Side-chain swaps in a minibinder designed against a bacterial methylated-DNA--[protein]-cysteine S-methyltransferase

The target was a bacterial methylated-DNA--[protein]-cysteine S-methyltransferase, or possibly one domain of it, from a protein family known for repairing alkylated DNA. Its site was a patch of helices and loops where nonpolar side chains lay among basic and other polar ones.

Target sequence: MKTNFKEKIYSLTKLIPRGKVATYGQLAKLAGHPKAARAVGVFMKNNPHAPLVPCHRVVASDGSLTGYSGRGGIDKKRQMLKDEGVSFNKEKVDLSTTSWKV

Starting binder sequence: SVEMSEELIEMFEAVNEVVEKGKLNKKEIKELLEEFLDVFEDIMEDLAPEWKNMSREEKIEFLFDLYLEYKRERQ

Predicted structure:
């Protein structure tokens, strides 16, 4: 079964559990194209199905919040992650405790 | 010329967003296309019979020409 890269990325994003996060590079790697993290970033920014495709659970490799396609921008993304129990170290997600494994 | 599939268009949309935001020059655009080459490999095998016979450099040049065509069509 063939699934195009963008749809594969959205499908993987749906699998990120509440309370966990993934990085753009992690999703690119899981989709079989580890060098394409910047394309993943574009797909997240332009996600027309937020929050059903939970792009708010996708963050930069250092834990930074870079944007949110849903109403409310970065402030809303931060609040959604806090409501889900995601830990922060100052302005960045604490990846050591909340990174999605597998 | 190559018929642009939905998936190829989606990838050129992603390329173009990076290009426009970063105001990338010709060399930087080719570096970006090379960065995404693995994705393009999957797409292009079905679209262009000659693709498999191209060197890496030829593939990047071919993609660059297709990207320019994509941009012209989207005026």

All structures and outcomes were computed rather than measured, so any effect on binding, however credible, remains a prediction. The 75-residue binder faced the site mainly with its first two helices. A script chose the swaps and applied them to the best design so far, called the template.

The first design swapped binder Ala14 to Leu, and the modelled interface deteriorated sharply. Alanine, on the first helix, had rested against target Ala39 and Val42, whereas the leucine variant could not be placed with confidence. The larger side chain probably lacked room there. The starting design remained the template.

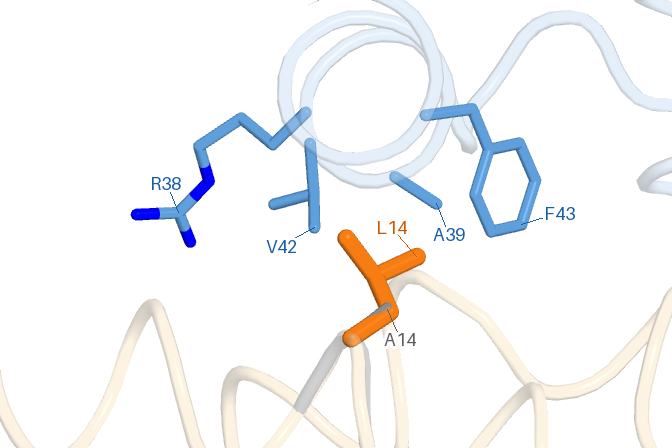
Binder Ala14 to Leu, with the old side chain in gray, the new one in orange, and target Arg38, Ala39, Val42 and Phe43 in blue. Only one of the repeated predictions is pictured each time, with dashes for its possible hydrogen bonds; some don't hold up in repeat predictions, and the text doesn't count them.

Swapping binder Glu7 to Val together with Glu35 to Pro caused a large deterioration. Glu7 had touched target Asn4 and hydrogen-bonded to the backbone of target Phe5, while Glu35, on the second helix, had formed a salt bridge with target Arg38. No reliable pose emerged. Neither new side chain can make those polar interactions, and proline tends to disrupt helices, but the two effects could not be separated.

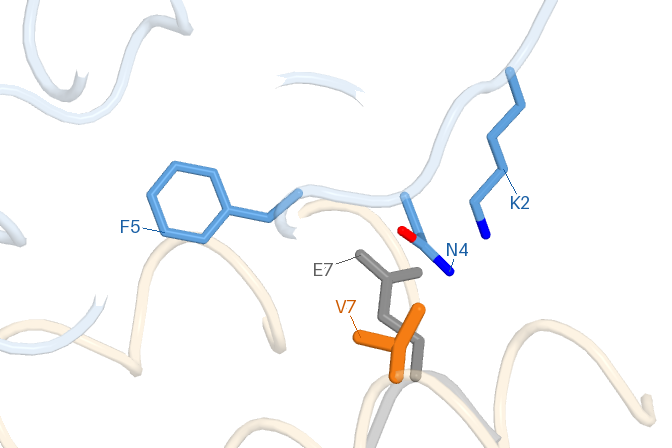
Binder Glu7 to Val beside target Lys2, Asn4 and Phe5.

With binder Val18 to Trp, the modelled interface improved. Valine, on the first helix, had only grazed target Arg38 and Val42. Tryptophan lay against that arginine and hydrogen-bonded to its backbone, suggesting that a larger, mostly nonpolar side chain spanned a gap that valine left open. This design became the template.

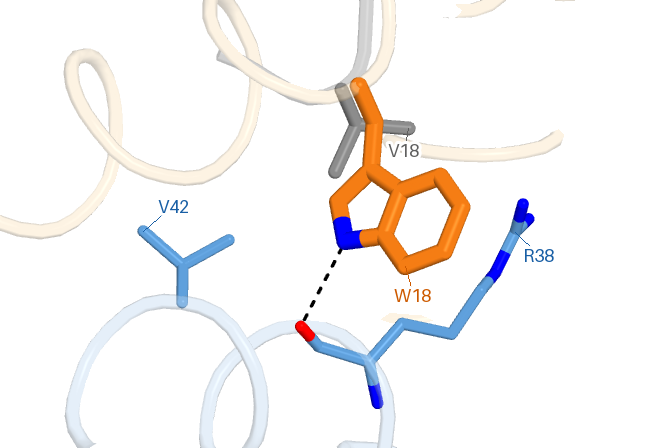
Binder Val18 to Trp beside target Arg38 and Val42.

Binder Glu7 to Arg made the modelled interface deteriorate. Arginine still touched target Asn4 but lost the hydrogen bond to the backbone of target Phe5. A carboxylate can accept a bond from a backbone amide, which an arginine side chain cannot, and positive charge may also have been unwelcome near the target's lysines. The swap was dropped.

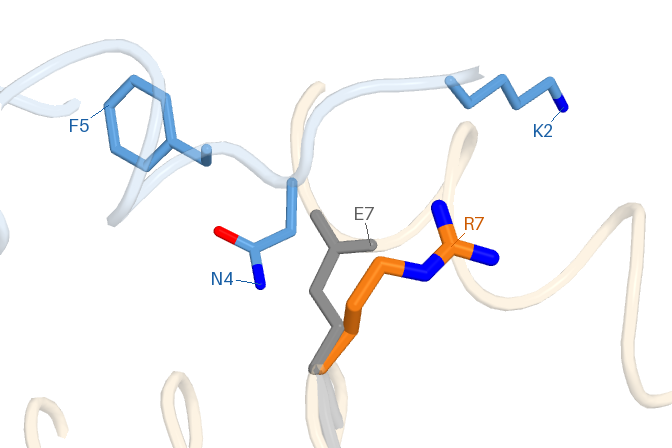
Binder Glu7 to Arg near target Lys2, Asn4 and Phe5.

The next design swapped binder Asp38 to Gln, and the modelled interface deteriorated greatly. Aspartate, on the second helix, had scarcely reached target His33, while glutamine lay against both that histidine and target Phe5. The added contact did not explain the result, and the template kept its aspartate.

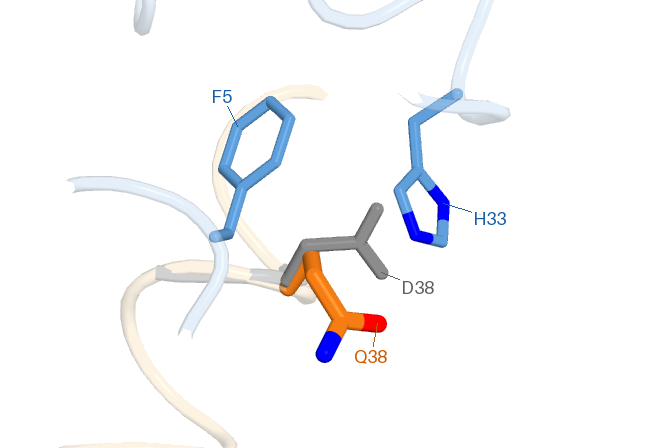
Binder Asp38 to Gln with target Phe5 and His33.

Pairing binder Trp18 to Asp with Asp38 to Leu brought a severe deterioration. The template's tryptophan had packed and hydrogen-bonded at target Arg38, and its aspartate had brushed target His33, but the variant had no dependable placement. Losing the broad tryptophan surface may have mattered, even though aspartate offered a charge opposite to the arginine's. The leucine could equally have contributed.

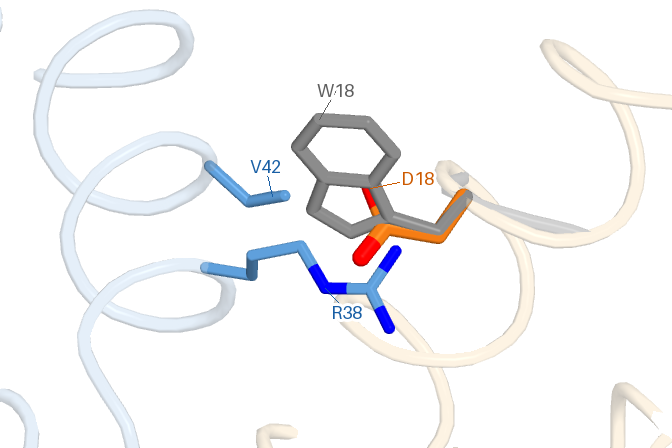
Binder Trp18 to Asp near target Arg38 and Val42.

Binder Trp18 to Ile left the modelled interface essentially unchanged. Isoleucine gave up the hydrogen bond to the backbone of target Arg38 but sat against both that residue and target Val42. Nonpolar packing with more reach than valine therefore seemed sufficient at this position. The template retained tryptophan.

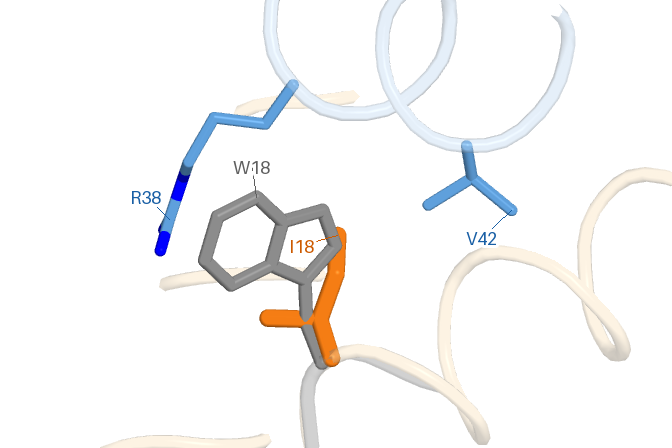
Binder Trp18 to Ile with target Arg38 and Val42.

After the swap of binder Glu17 to Leu, the modelled interface deteriorated markedly. From the first helix, glutamate had leaned on target Val42, formed a salt bridge with target Lys45 and hydrogen-bonded to target Asn46. Leucine preserved only the valine contact, which implied that the polar tip of glutamate supplied much of its value.

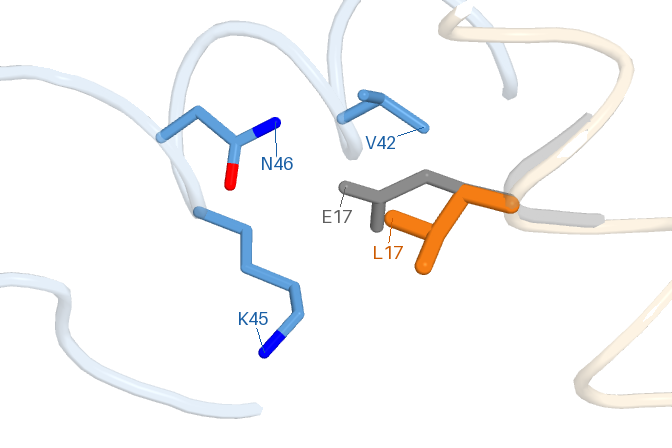
Binder Glu17 to Leu facing target Val42, Lys45 and Asn46.

A design carrying binder Ala14 to Ser showed a large deterioration. In place of the fit of alanine against target Ala39 and Val42, there was no trustworthy model of the complex. Serine is only a little larger, so polarity was the likelier cause: a hydroxyl buried against nonpolar side chains gives up water without gaining a partner.

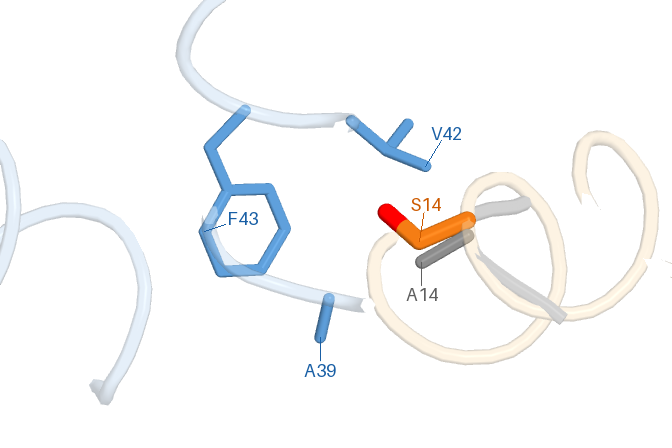
Binder Ala14 to Ser beside target Ala39, Val42 and Phe43.

When binder Trp18 to Gln was combined with Glu35 to Trp, the modelled interface deteriorated steeply. Both original residues had engaged target Arg38, one through packing and a backbone hydrogen bond, the other through a salt bridge. The variant's position on the target was uncertain. Disturbing two partners of the same arginine was a plausible cause, although neither swap was tested alone.

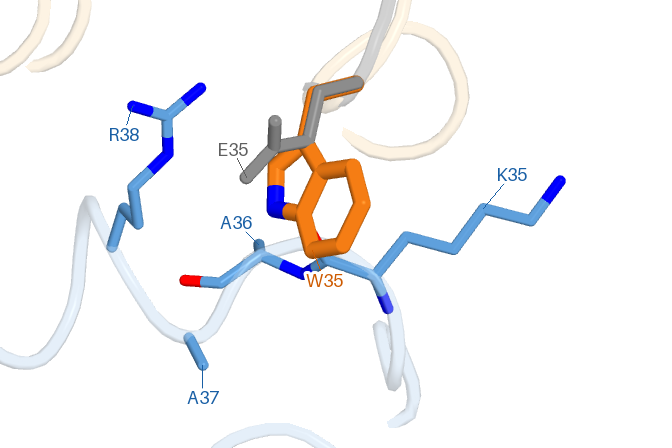
Binder Glu35 to Trp near target Lys35, Ala36, Ala37 and Arg38.

Binder Phe36 to Leu led to a large deterioration of the modelled interface. The ring, on the second helix, had covered target Ala36, Arg38 and Ala39, of which leucine reached only Ala36. A new contact between binder Glu35 and target Lys35 did not compensate. The position appeared to need the breadth of the ring as well as its nonpolar character.

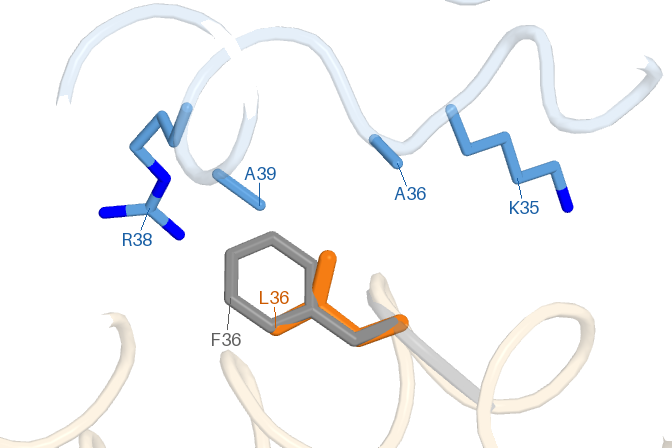
Binder Phe36 to Leu with target Lys35, Ala36, Arg38 and Ala39.

Swapping binder Asp38 to Ser improved the modelled interface. Where aspartate had made only glancing contact with target His33, serine formed a hydrogen bond, and elsewhere binder Trp18 gained contact with target Val42. Since glutamine had also removed the charge and fared badly, the benefit more likely came from a short side chain with a well-placed hydroxyl. This design, carrying Trp18 and Ser38, became the template.

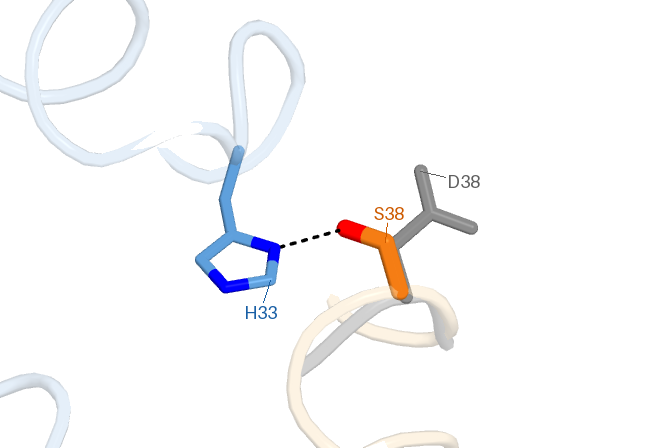
Binder Asp38 to Ser beside target His33.

Binder Met11 to Arg and Glu17 to Ser were introduced together, and the modelled interface deteriorated severely. Methionine, on the first helix, had lightly touched target Phe5, Ala39 and Phe43, and glutamate had engaged target Val42, Lys45 and Asn46. The variant could not be docked reliably. A charge beside the nonpolar patch, the loss of the glutamate's polar contacts, or both may have been responsible.

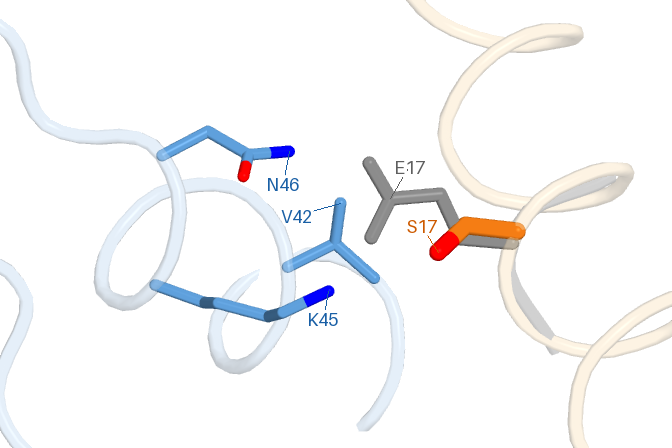
Binder Glu17 to Ser facing target Val42, Lys45 and Asn46.

With binder Glu10 to Asp, the modelled interface held about level. In the template, this first-helix glutamate hydrogen-bonded to target Asn4 and both touched and formed a salt bridge with target Lys6. The shorter aspartate lost the hydrogen bond but kept the lysine interactions, suggesting that the bond was dispensable. Glutamate stayed in the template.

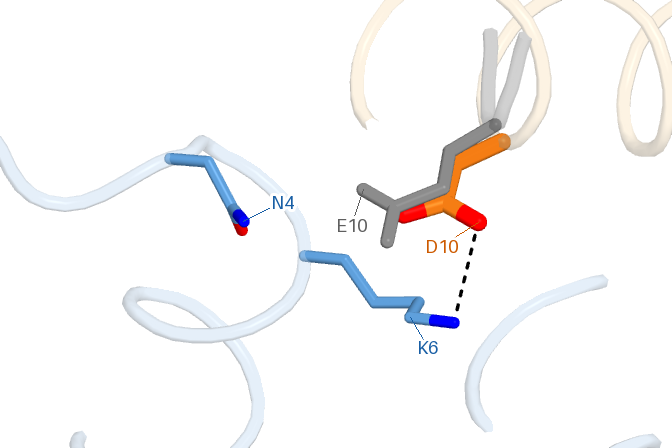
Binder Glu10 to Asp with target Asn4 and Lys6.

Combining binder Glu7 to Asp with Val39 to Met produced a large deterioration. Glu7 had reached target Asn4 and the backbone of target Phe5, while Val39, on the second helix, had nestled against target Phe5 and His33. No convincing arrangement was found for the variant. Aspartate may have been too short or methionine too long, and the design could not distinguish these possibilities.

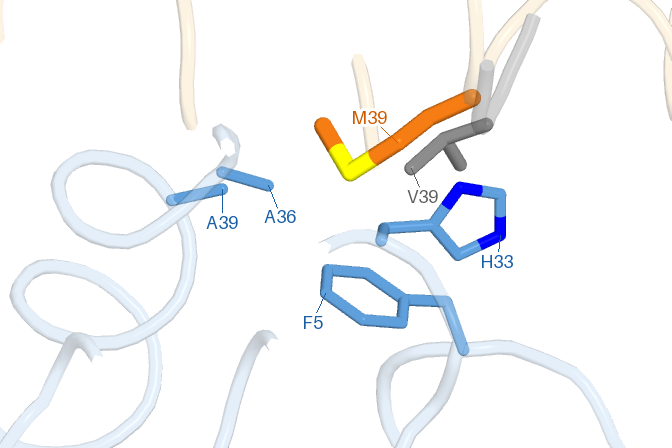
Binder Val39 to Met near target Phe5, His33, Ala36 and Ala39.

Binder Glu13 to Leu was paired with Glu35 to Asp, and the modelled interface improved. Glu13, on the first helix, had made no consistent contact, whereas leucine just reached target Val42 and Asn46. Asp35 maintained the salt bridge with target Arg38. Elsewhere, binder Leu32 came to rest against that arginine, and binder Trp18 lost its contact with target Val42. The shorter acid may have allowed closer packing around the arginine, or leucine may have stabilized its helix, but neither swap could be credited alone. Both entered the template.

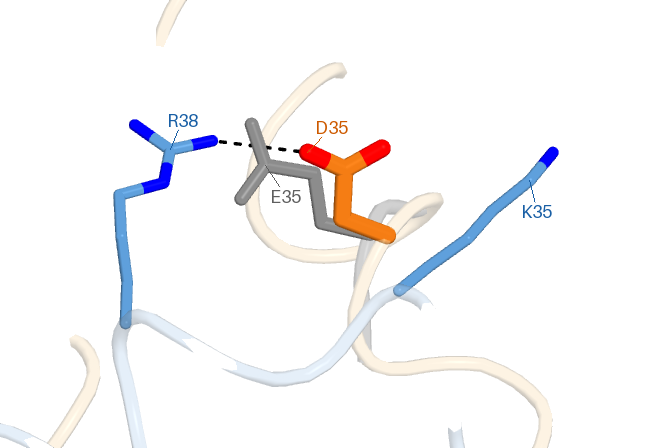
Binder Glu35 to Asp beside target Lys35 and Arg38.

Following binder Ala14 to Ile, the modelled interface deteriorated. Isoleucine kept the contacts with target Ala39 and Val42 and added target Phe43, but the hydrogen bonds from binder Glu10 to target Asn4 and from binder Glu17 to target Asn46 disappeared. Its bulk probably shifted the first helix, in keeping with the crowding inferred for leucine. The template kept alanine.

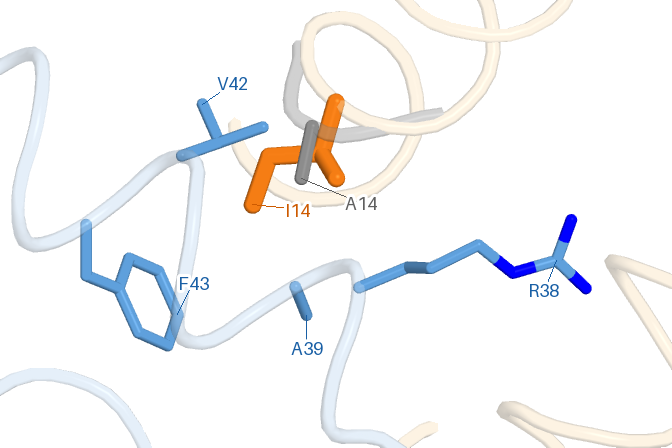
Binder Ala14 to Ile with target Arg38, Ala39, Val42 and Phe43.

In a design joining binder Phe36 to Ser with Val39 to Thr, the modelled interface deteriorated greatly. Phenylalanine had covered target Ala36, Arg38 and Ala39, and valine had met target Phe5 and His33, but the variant had no well-defined pose. Putting hydroxyls in place of nonpolar surface likely undermined the packing of the second helix, though the share of each swap was unknown. Neither was kept.

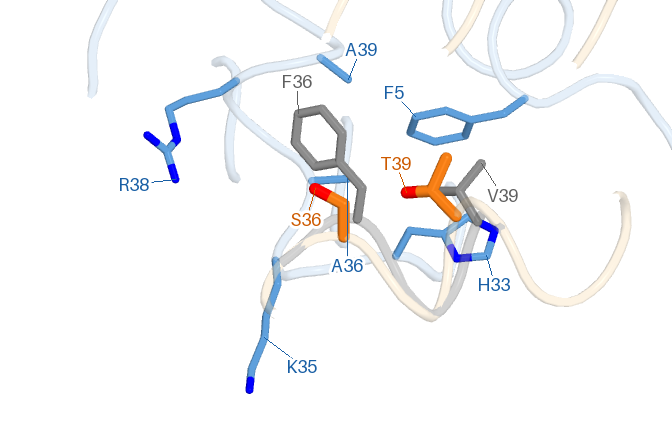
Binder Phe36 to Ser and Val39 to Thr near target Phe5, His33, Lys35, Ala36, Arg38 and Ala39.

The best design overall carried Glu13 to Leu, Val18 to Trp, Glu35 to Asp and Asp38 to Ser. Its modelled interface was predicted with confidence and was greatly improved over that of the starting binder.

Final binder sequence: SVEMSEELIEMFLAVNEWVEKGKLNKKEIKELLEDFLSVFEDIMEDLAPEWKNMSREEKIEFLFDLYLEYKRERQ

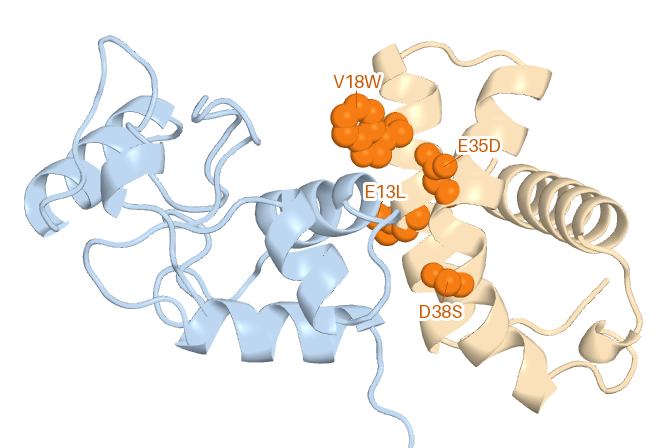
The whole final complex, with the target in pale blue, the binder in pale orange, and the side chains that differ from the start as orange spheres.

Taken together, the predictions favored a closely fitted nonpolar center. This meant alanine at binder position 14 against target Ala39 and Val42, and an aromatic ring at position 36 across target Ala36, Arg38 and Ala39. Position 18 was best served by a sizeable nonpolar residue, tryptophan or isoleucine, against target Arg38. Binder Val39 completed the patch at target Phe5 and His33, although it was changed only alongside other residues.

Around that center, the predictions favored acids and other polar partners: binder Glu7 for the backbone of target Phe5, Glu17 for target Lys45 and Asn46, either acid at position 10 for target Lys6, and serine at position 38 for target His33. An acid at binder position 35 paired with target Arg38, with aspartate favored in company with Leu13. The changes to avoid were added bulk or polarity at binder position 14, loss of the ring at 36, glutamine at 38, and replacement of the acids by arginine at 7 or leucine at 17.